# Designing a minibinder against a bacterial plasmid stabilization protein

Target, a bacterial plasmid stabilization protein: MKSFEVLWTKSAKDDLELVIEYIKLDSISIAKEIFFGIKNECESLYYFPKRKRVVPELQQIGIFKYREIIYKRWRIIFKIENQKVYILLVVDSSRNLEDILFQRLVK

Starting binder: DPEADRMFKAGIRWLLDLQEMVVELRDLAKTASGEDRERLEELIESILELEGFVDEELRKSNDYEEAKRRVQEIRKRYEEVVEEVR

Modelled complex:
């Protein structure tokens, strides 16, 4: 059985904390649901992480190494290297995502 | 409730820190041998058990005092083991 080690980068940790701080202004219960929902989705990448699609905005310009999870209103960007999955970004899909993705993933 | 918010935020940070410790220890274990490797692997197992405990406490919104104590203790063990192996 082939499995992957899921690793959170500092950038993704910081993103998730900001997402949770934003939500808890309305409800701690909802913030808790979102945190564990995202955590569970990311942990599921231990098995067959290539089942998740390549980030379409990057694919359109020939960049194929970044994949994504869609969880509710958030996009969780990751890459696969060797037998490791690196969680890179957690972004709210209602924002200007093309600029954020290019700045933080491409430059 | 501002105190409940701070405790929940701290608990999230504890889970993420524990995950990072496991990653660092597994990297060290790749090049370690003998007693060093066994100590690293035992510590990894202890941290994984604690992660499960903290995860469950956060999900149930339980009293985090025991989780806080255990996380502080395991961090100290982590720092000592890493210093000895490096």
């Amino acid at each position: 059985m082939k499995s992957f080690e899921v690793l959170w980068t500092k950038s993704a940790k910081d993103d998730l904390e900001l997402v949770i701080e934003y939500i808890k202004l309305d409800s701690i219960s909802i913030a808790k649901e979102i945190f564990f929902g995202i955590k569970n989705e990311c942990e599921s990448l231990y098995y067959f992480p290539k089942r998740k699609r390549v980030v379409p905005e990057l694919q359109q310009i020939g960049i194929f190494k970044y994949r994504e999870i869609i969880y509710k209103r958030w996009r969780i960007i990751f890459k696969i290297e060797n037998q490791k999955v690196y969680i890179l970004l957690v972004v709210d899909s209602s924002r200007n995502l093309e600029d954020i993705l290019f700045q933080r993933l491409v430059k | 409730d501002p105190e409940a918010d701070r405790m929940f935020k701290a608990g999230i940070r504890w889970l993420l820190d524990l995950q990072e410790m496991v990653v660092e220890l597994r990297d060290l274990a790749k090049t370690a041998s003998g007693e060093d490797r066994e100590r690293l692997e035992e510590l990894i197992e202890s941290i994984l058990e604690l992660e499960g405990f903290v995860d469950e406490e956060l999900r149930k919104s339980n009293d985090y005092e025991e989780a806080k104590r255990r996380v502080q203790e395991i961090r100290k063990r982590y720092e000592e083991v890493v210093e000895e192996v490096r």

Every structure and change in binding described here is predicted by computation, and none has been measured.

## The first helix and the surface around target Glu17, Ile20 and Phe35

Round 1 makes the replacement p.Arg13Val in the binder's first helix, and the variant scores below the starting design. Arg13 forms a salt bridge with target Glu17, which a short, uncharged valine cannot supply. Losing that pair is a plausible cause, although the variant has no reliable bound structure to confirm it.

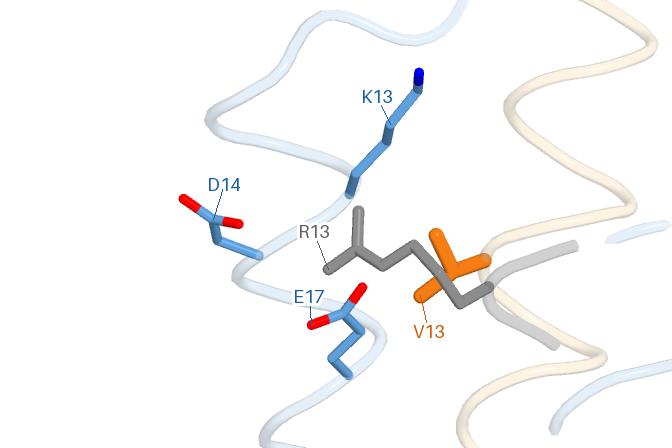
The replacement p.Arg13Val, with the old side chain in gray, the new one in orange, and target Lys13, Asp14 and Glu17 in blue. In every panel, a dashed line is a polar contact in that particular model; the text follows the consensus of the predictions, so the two can differ.

Round 2 tries p.Phe8Ser, which is expected to give a weaker binder than the starting design. The phenylalanine ring rests against target Ala31 and Lys32, whereas the serine variant cannot be placed on the target with confidence. A small polar side chain probably leaves too much of this surface uncovered.

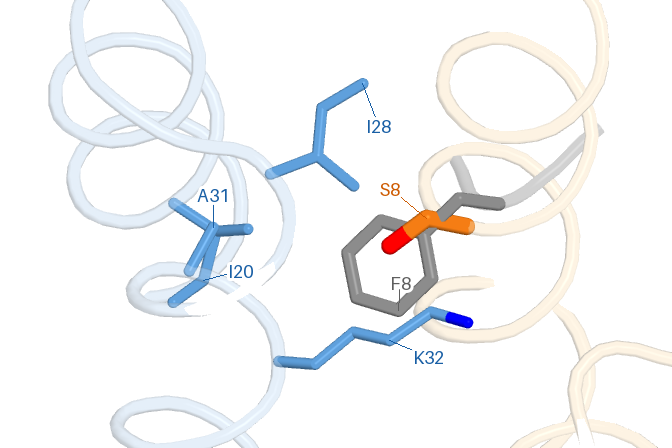
The replacement p.Phe8Ser beside target Ile20, Ile28, Ala31 and Lys32.

Round 3 combines p.Phe8Trp, p.Leu16Thr and p.Gln19Glu, and scores below the starting design. Besides enlarging the ring at position 8, it shortens Leu16, which packs against target Lys13, and puts a charge in place of Gln19, which only grazes target Trp8 and Lys39. No dependable complex emerges, and the effects of the three replacements cannot be separated.

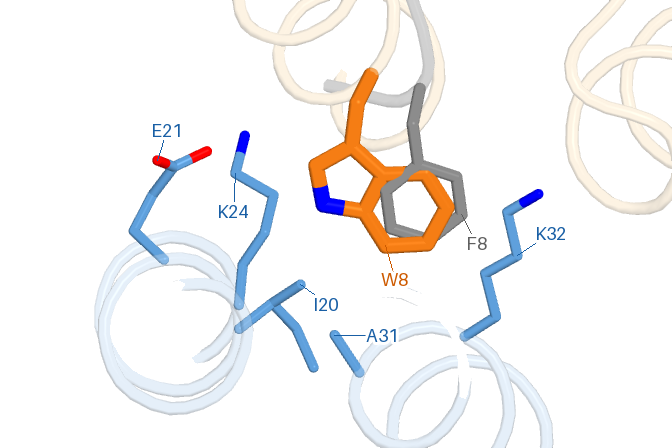
The replacement p.Phe8Trp among target Ile20, Glu21, Lys24, Ala31 and Lys32.

Round 4 introduces p.Ile12Ala, which scores above the starting design and becomes the current lead. Alanine still meets target Phe35, as isoleucine does. Binder Phe8 now reaches that ring too, and binder Asp17 gains a salt bridge with target Lys13. The smaller side chain may let the helix settle more comfortably against the target.

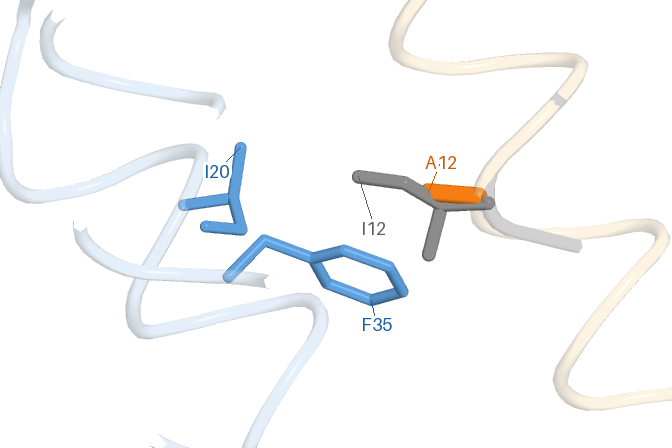
The replacement p.Ile12Ala facing target Ile20 and Phe35.

## The hydrophobic center and positions away from the target

Round 5 places p.Asp36Asn in the binder's second helix. The result is expected to be a stronger binder and takes over as the current lead. Neither side chain has a steady contact with the target. Elsewhere, binder Asn62 and Tyr64 gain hydrogen bonds to target Lys32, and the bond from binder Ser61 to that lysine becomes a backbone one. Removing a negative charge may act indirectly, but the contacts do not show how.

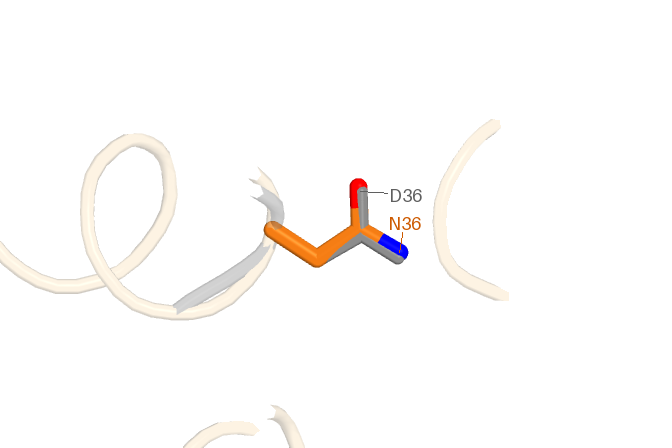
The replacement p.Asp36Asn, with the old binder laid onto the new pose and no target residue near enough to draw.

In round 6, p.Ala12Leu scores far below the current lead. Alanine sits against target Phe35, while the leucine variant finds no convincing way to bind. Together with round 4, this suggests that there is little room at position 12.

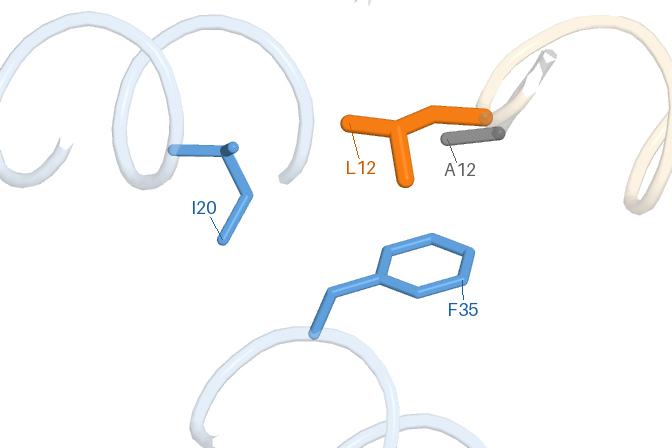
The replacement p.Ala12Leu next to target Ile20 and Phe35.

Round 7 tests p.Met7Gln in the first helix, and the variant is expected to be a weaker binder than the current lead. Neither residue engages the target steadily. Binder Asp5 shifts its packing from target Lys24 to Leu25, and binder Val23 loses its contact with target Glu5, while binder Phe8 and Lys9 gain packing. These mixed changes do not clearly explain the result.

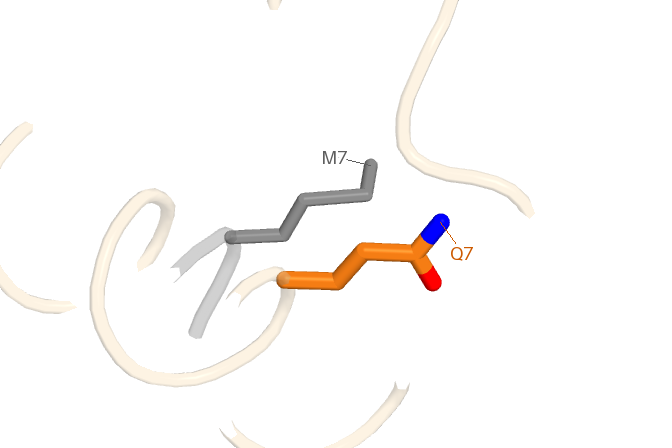
The replacement p.Met7Gln, with no target residue close enough to be shown.

## Where both helices meet target Lys32, Phe35 and Phe36

Round 8 makes p.Arg59Lys near the end of the second helix and scores below the current lead. Lysine keeps the positive charge and the packing against target Phe36. Binder Leu15 gains contact with that ring, but binder Asn62 loses its hydrogen bond to target Lys32. Charge alone seems insufficient, perhaps because arginine's flat guanidinium group suits an aromatic neighbor better.

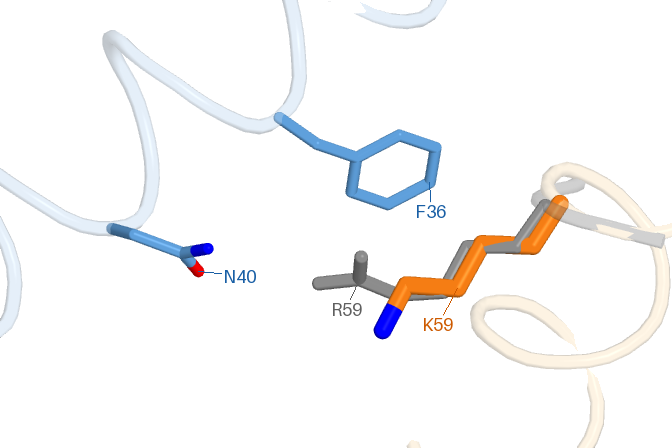
The replacement p.Arg59Lys near target Phe36 and Asn40.

Round 9 brings together p.Phe8Leu, p.Gln19Gly and p.Arg26Lys. This design is expected to be a stronger binder, and all three replacements pass into the current lead. Phe8 contacts target Ile20, Ile28, Lys32 and Phe35, whereas Leu8 lies against Ile20, Lys24 and Lys32. Around it, binder Ala4 reaches target Ile28, binder Asp5 forms a salt bridge with target Lys24, and binder Leu15 meets target Phe36.

The other two replacements give up polar contacts. Gly19 lacks glutamine's hydrogen bond to target Glu43, and Lys26 only brushes target Glu5, with which arginine forms a salt bridge. Binder Asp55 also loses its bridge to target Lys39. A better fit at the start of the helix may outweigh these losses, though this round alone cannot assign the credit.

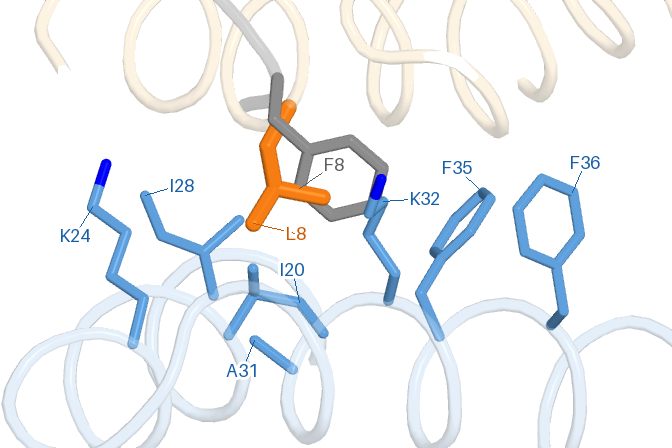
The replacement p.Phe8Leu among target Ile20, Lys24, Ile28, Lys32 and Phe35.

Round 10 applies p.Ala12Leu to the current lead, and the variant scores far below it. Leucine keeps the contact with target Phe35 and adds target Ile20. However, binder Leu8 loses target Ile20 and Lys24, and binder Ala4 loses target Ile28. The larger side chain appears to gain its own contact by displacing its neighbors.

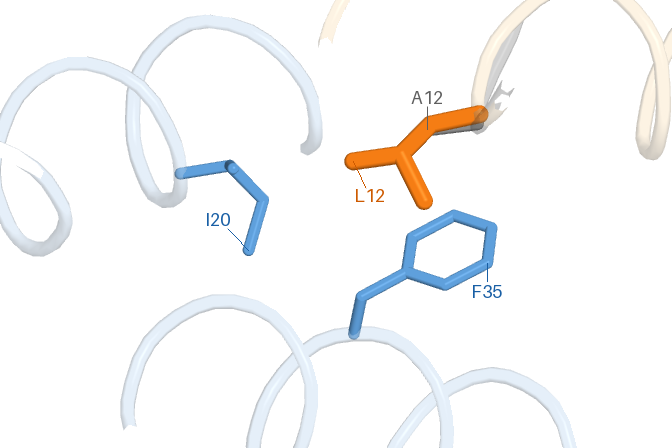
The replacement p.Ala12Leu shown with target Ile20 and Phe35.

With p.Arg59Met, the design in round 11 is expected to be a much weaker binder than the current lead. Arg59 lies against target Phe36 and makes a backbone hydrogen bond to target Lys32, while the methionine variant's placement is uncertain. Since lysine also falls short, both the charge and the shape of arginine probably matter.

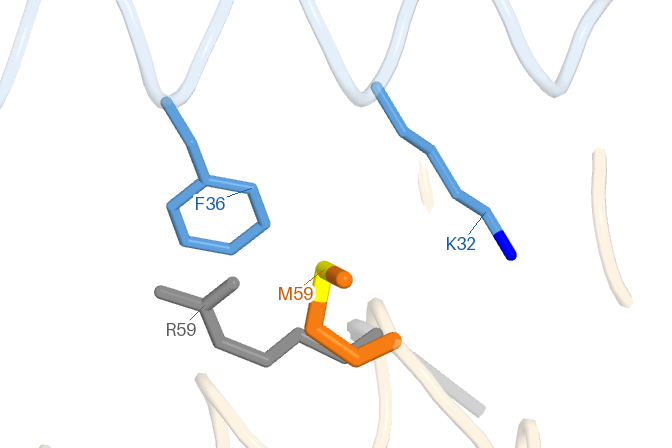
The replacement p.Arg59Met beside target Lys32 and Phe36.

## The charged rim and the patch around target Ile20 and Ile28

Round 12 combines p.Lys9Gln, p.Asp17Trp and p.Lys60Trp, and scores far below the current lead. In the lead, Lys9 rests against target Glu21, Asp17 pairs with target Lys13, and Lys60 has only a glancing contact with target Lys32. The variant yields no trustworthy complex. Removing the salt bridge and adding bulky rings could both hurt, but no replacement is tested alone.

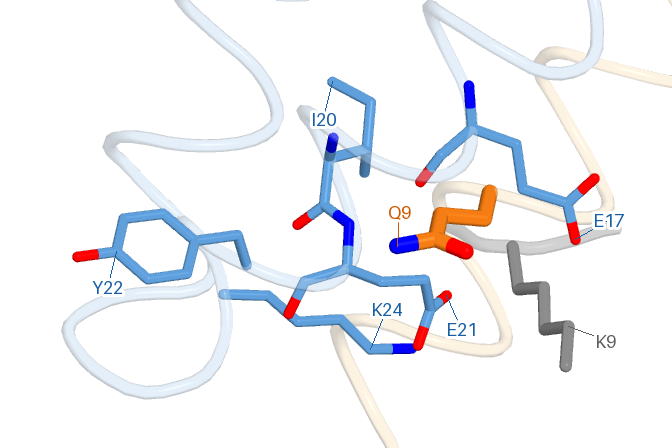
The replacement p.Lys9Gln, with the variant laid onto the earlier design's pose near target Glu17, Ile20, Glu21 and Lys24.

Round 13 makes p.Leu8Phe, p.Lys9Arg and p.Phe53Tyr, giving what is expected to be a weaker binder than the current lead. Phe8 spreads over target Ile28, Ala31, Lys32, Phe35 and Phe36, and position 9 moves its contact from target Glu21 to Ile20. Position 53, in the second helix, has no lasting target contact either way. Binder Ala4 loses target Ile28 and binder Asp5 loses its bridge to target Lys24, so the ring's wider reach may come at a cost nearby.

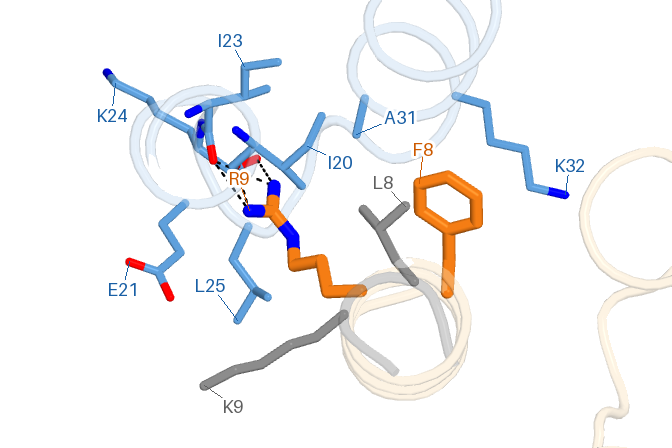
The replacements p.Leu8Phe and p.Lys9Arg with target Ile20, Glu21, Lys24, Ala31 and Lys32.

Round 14 tests p.Leu8Phe alone, and it scores below the current lead. The ring picks up target Ile28 and Phe35 but leaves Lys24. Salt bridges form from binder Lys9 to target Glu21 and from binder Asp55 to target Lys39. Meanwhile, binder Ala4 loses target Ile28, and binder Leu15 and Asp55 lose target Phe36. This isolates a preference for leucine in this design, probably because it lets the surrounding residues pack better.

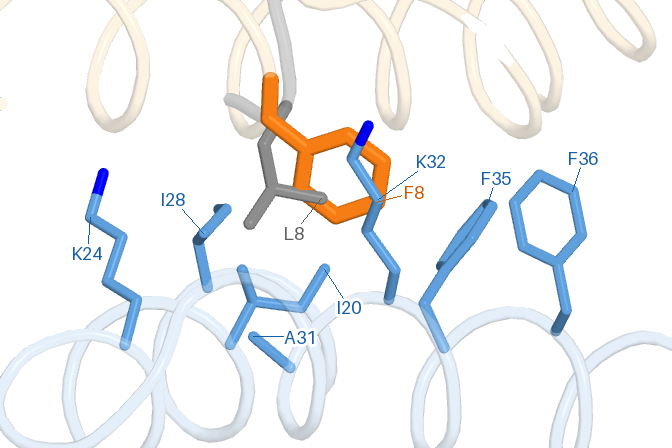
The replacement p.Leu8Phe among target Ile20, Lys24, Ile28, Lys32, Phe35 and Phe36.

Round 15 joins p.Leu8Phe and p.Lys9Arg with p.Leu43Ile, and the result is expected to be a much weaker binder than the current lead. Phe8 again makes broad contact and Arg9 lies along target Glu17, Ile20 and Glu21, while binder Ala4 and Asp5 lose the same interactions as in round 13. Position 43 has no steady target contact with either side chain. A beta-branched isoleucine might disturb the second helix, but the contacts do not account for the size of the drop.

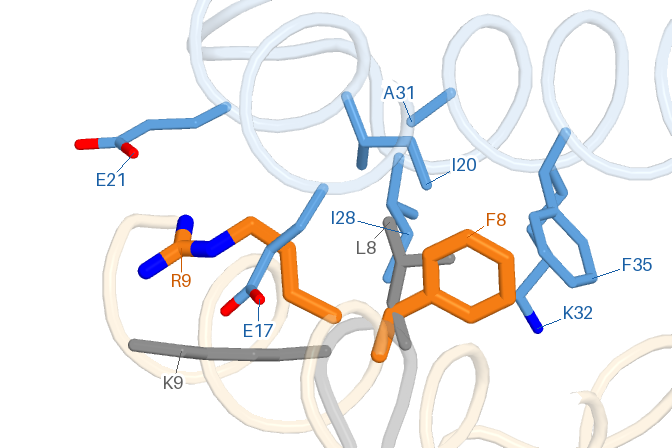
The replacements p.Leu8Phe and p.Lys9Arg beside target Glu17, Ile20, Glu21, Ile28, Lys32 and Phe35.

In round 16, the combination of p.Asp1Ser, p.Ala12Ile and p.Asp55Ser scores below the current lead. Position 1 still only skims target Ile28, and position 55 still meets target Phe36. Ile12 reaches target Ile20 as well as Phe35, while binder Leu8 loses target Lys32. Crowding at position 12 would fit the earlier rounds, although the serines may also contribute.

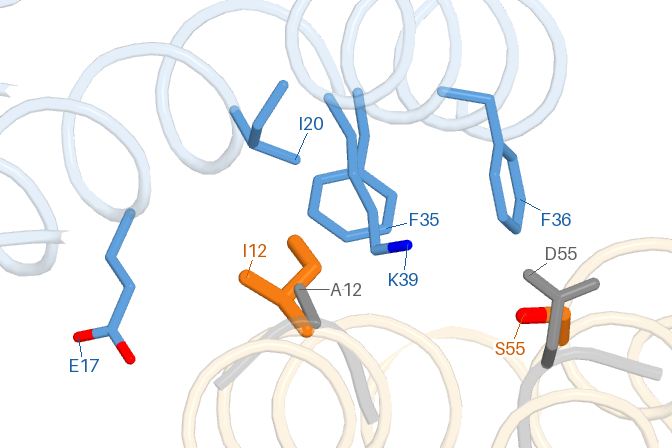
The replacements p.Ala12Ile and p.Asp55Ser with target Glu17, Ile20, Phe35, Phe36 and Lys39.

Round 17 places p.Ala4Thr near the start of the first helix and is expected to give a much weaker binder than the current lead. Both side chains touch target Ile28, and binder Leu58 gains a backbone hydrogen bond to target Lys32, so the contacts leave the drop unexplained. Threonine's greater bulk and lower helix propensity are possible causes.

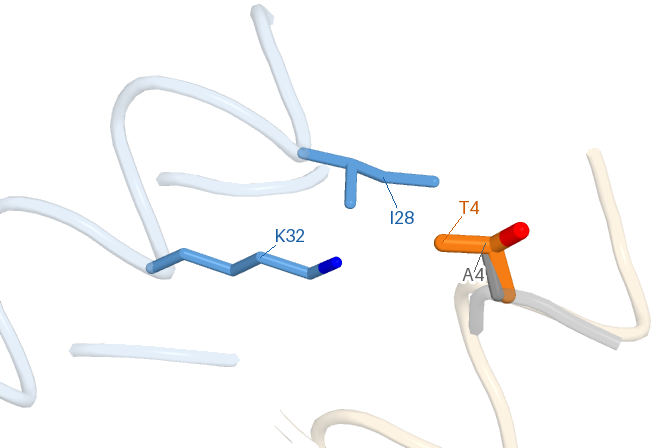
The replacement p.Ala4Thr next to target Ile28 and Lys32.

## The whole interface

The best design is the lead from round 9, which carries p.Phe8Leu, p.Ile12Ala, p.Gln19Gly, p.Arg26Lys and p.Asp36Asn. It scores far above the starting design, and its interface is predicted with confidence.

Final binder: DPEADRMLKAGARWLLDLGEMVVELKDLAKTASGENRERLEELIESILELEGFVDEELRKSNDYEEAKRRVQEIRKRYEEVVEEVR

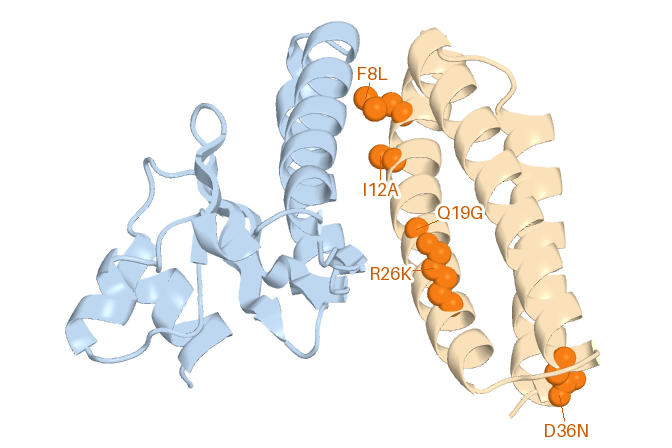
The final complex, with the target in pale blue, the binder in pale orange, and side chains that differ from the start as orange spheres.

For this target, the predictions favor a helical face with nonpolar side chains of carefully matched size. Binder Ala4 and Ala12 sit against target Ile28 and Phe35, respectively, and both positions fare best small. Between them, position 8 favors leucine, which reaches target Ile20, Lys24 and Lys32. Binder Leu15 and Leu58 cover target Phe35 and Phe36, and binder Leu16 and Val23 extend the packing to target Trp8 and Leu7, though none of these four is varied alone.

Charged residues border this face. The predictions favor arginine at binder position 13, paired with target Asp14 and Glu17, and at position 59, against target Phe36. The best design also has salt bridges from binder Asp5 to target Lys24, from binder Asp17 and Glu20 to target Lys13, and from binder Asp27 to target Lys84, whose separate contributions are untested.

The predictions argue against larger side chains at binder positions 4 and 12, serine or phenylalanine at position 8, and the loss of Arg13 or Arg59. Positions without steady target contacts also matter, with methionine preferred to glutamine at 7 and asparagine to aspartate at 36. Overall, they favor a side chain that leaves its neighbors well seated over one that simply touches more of the target.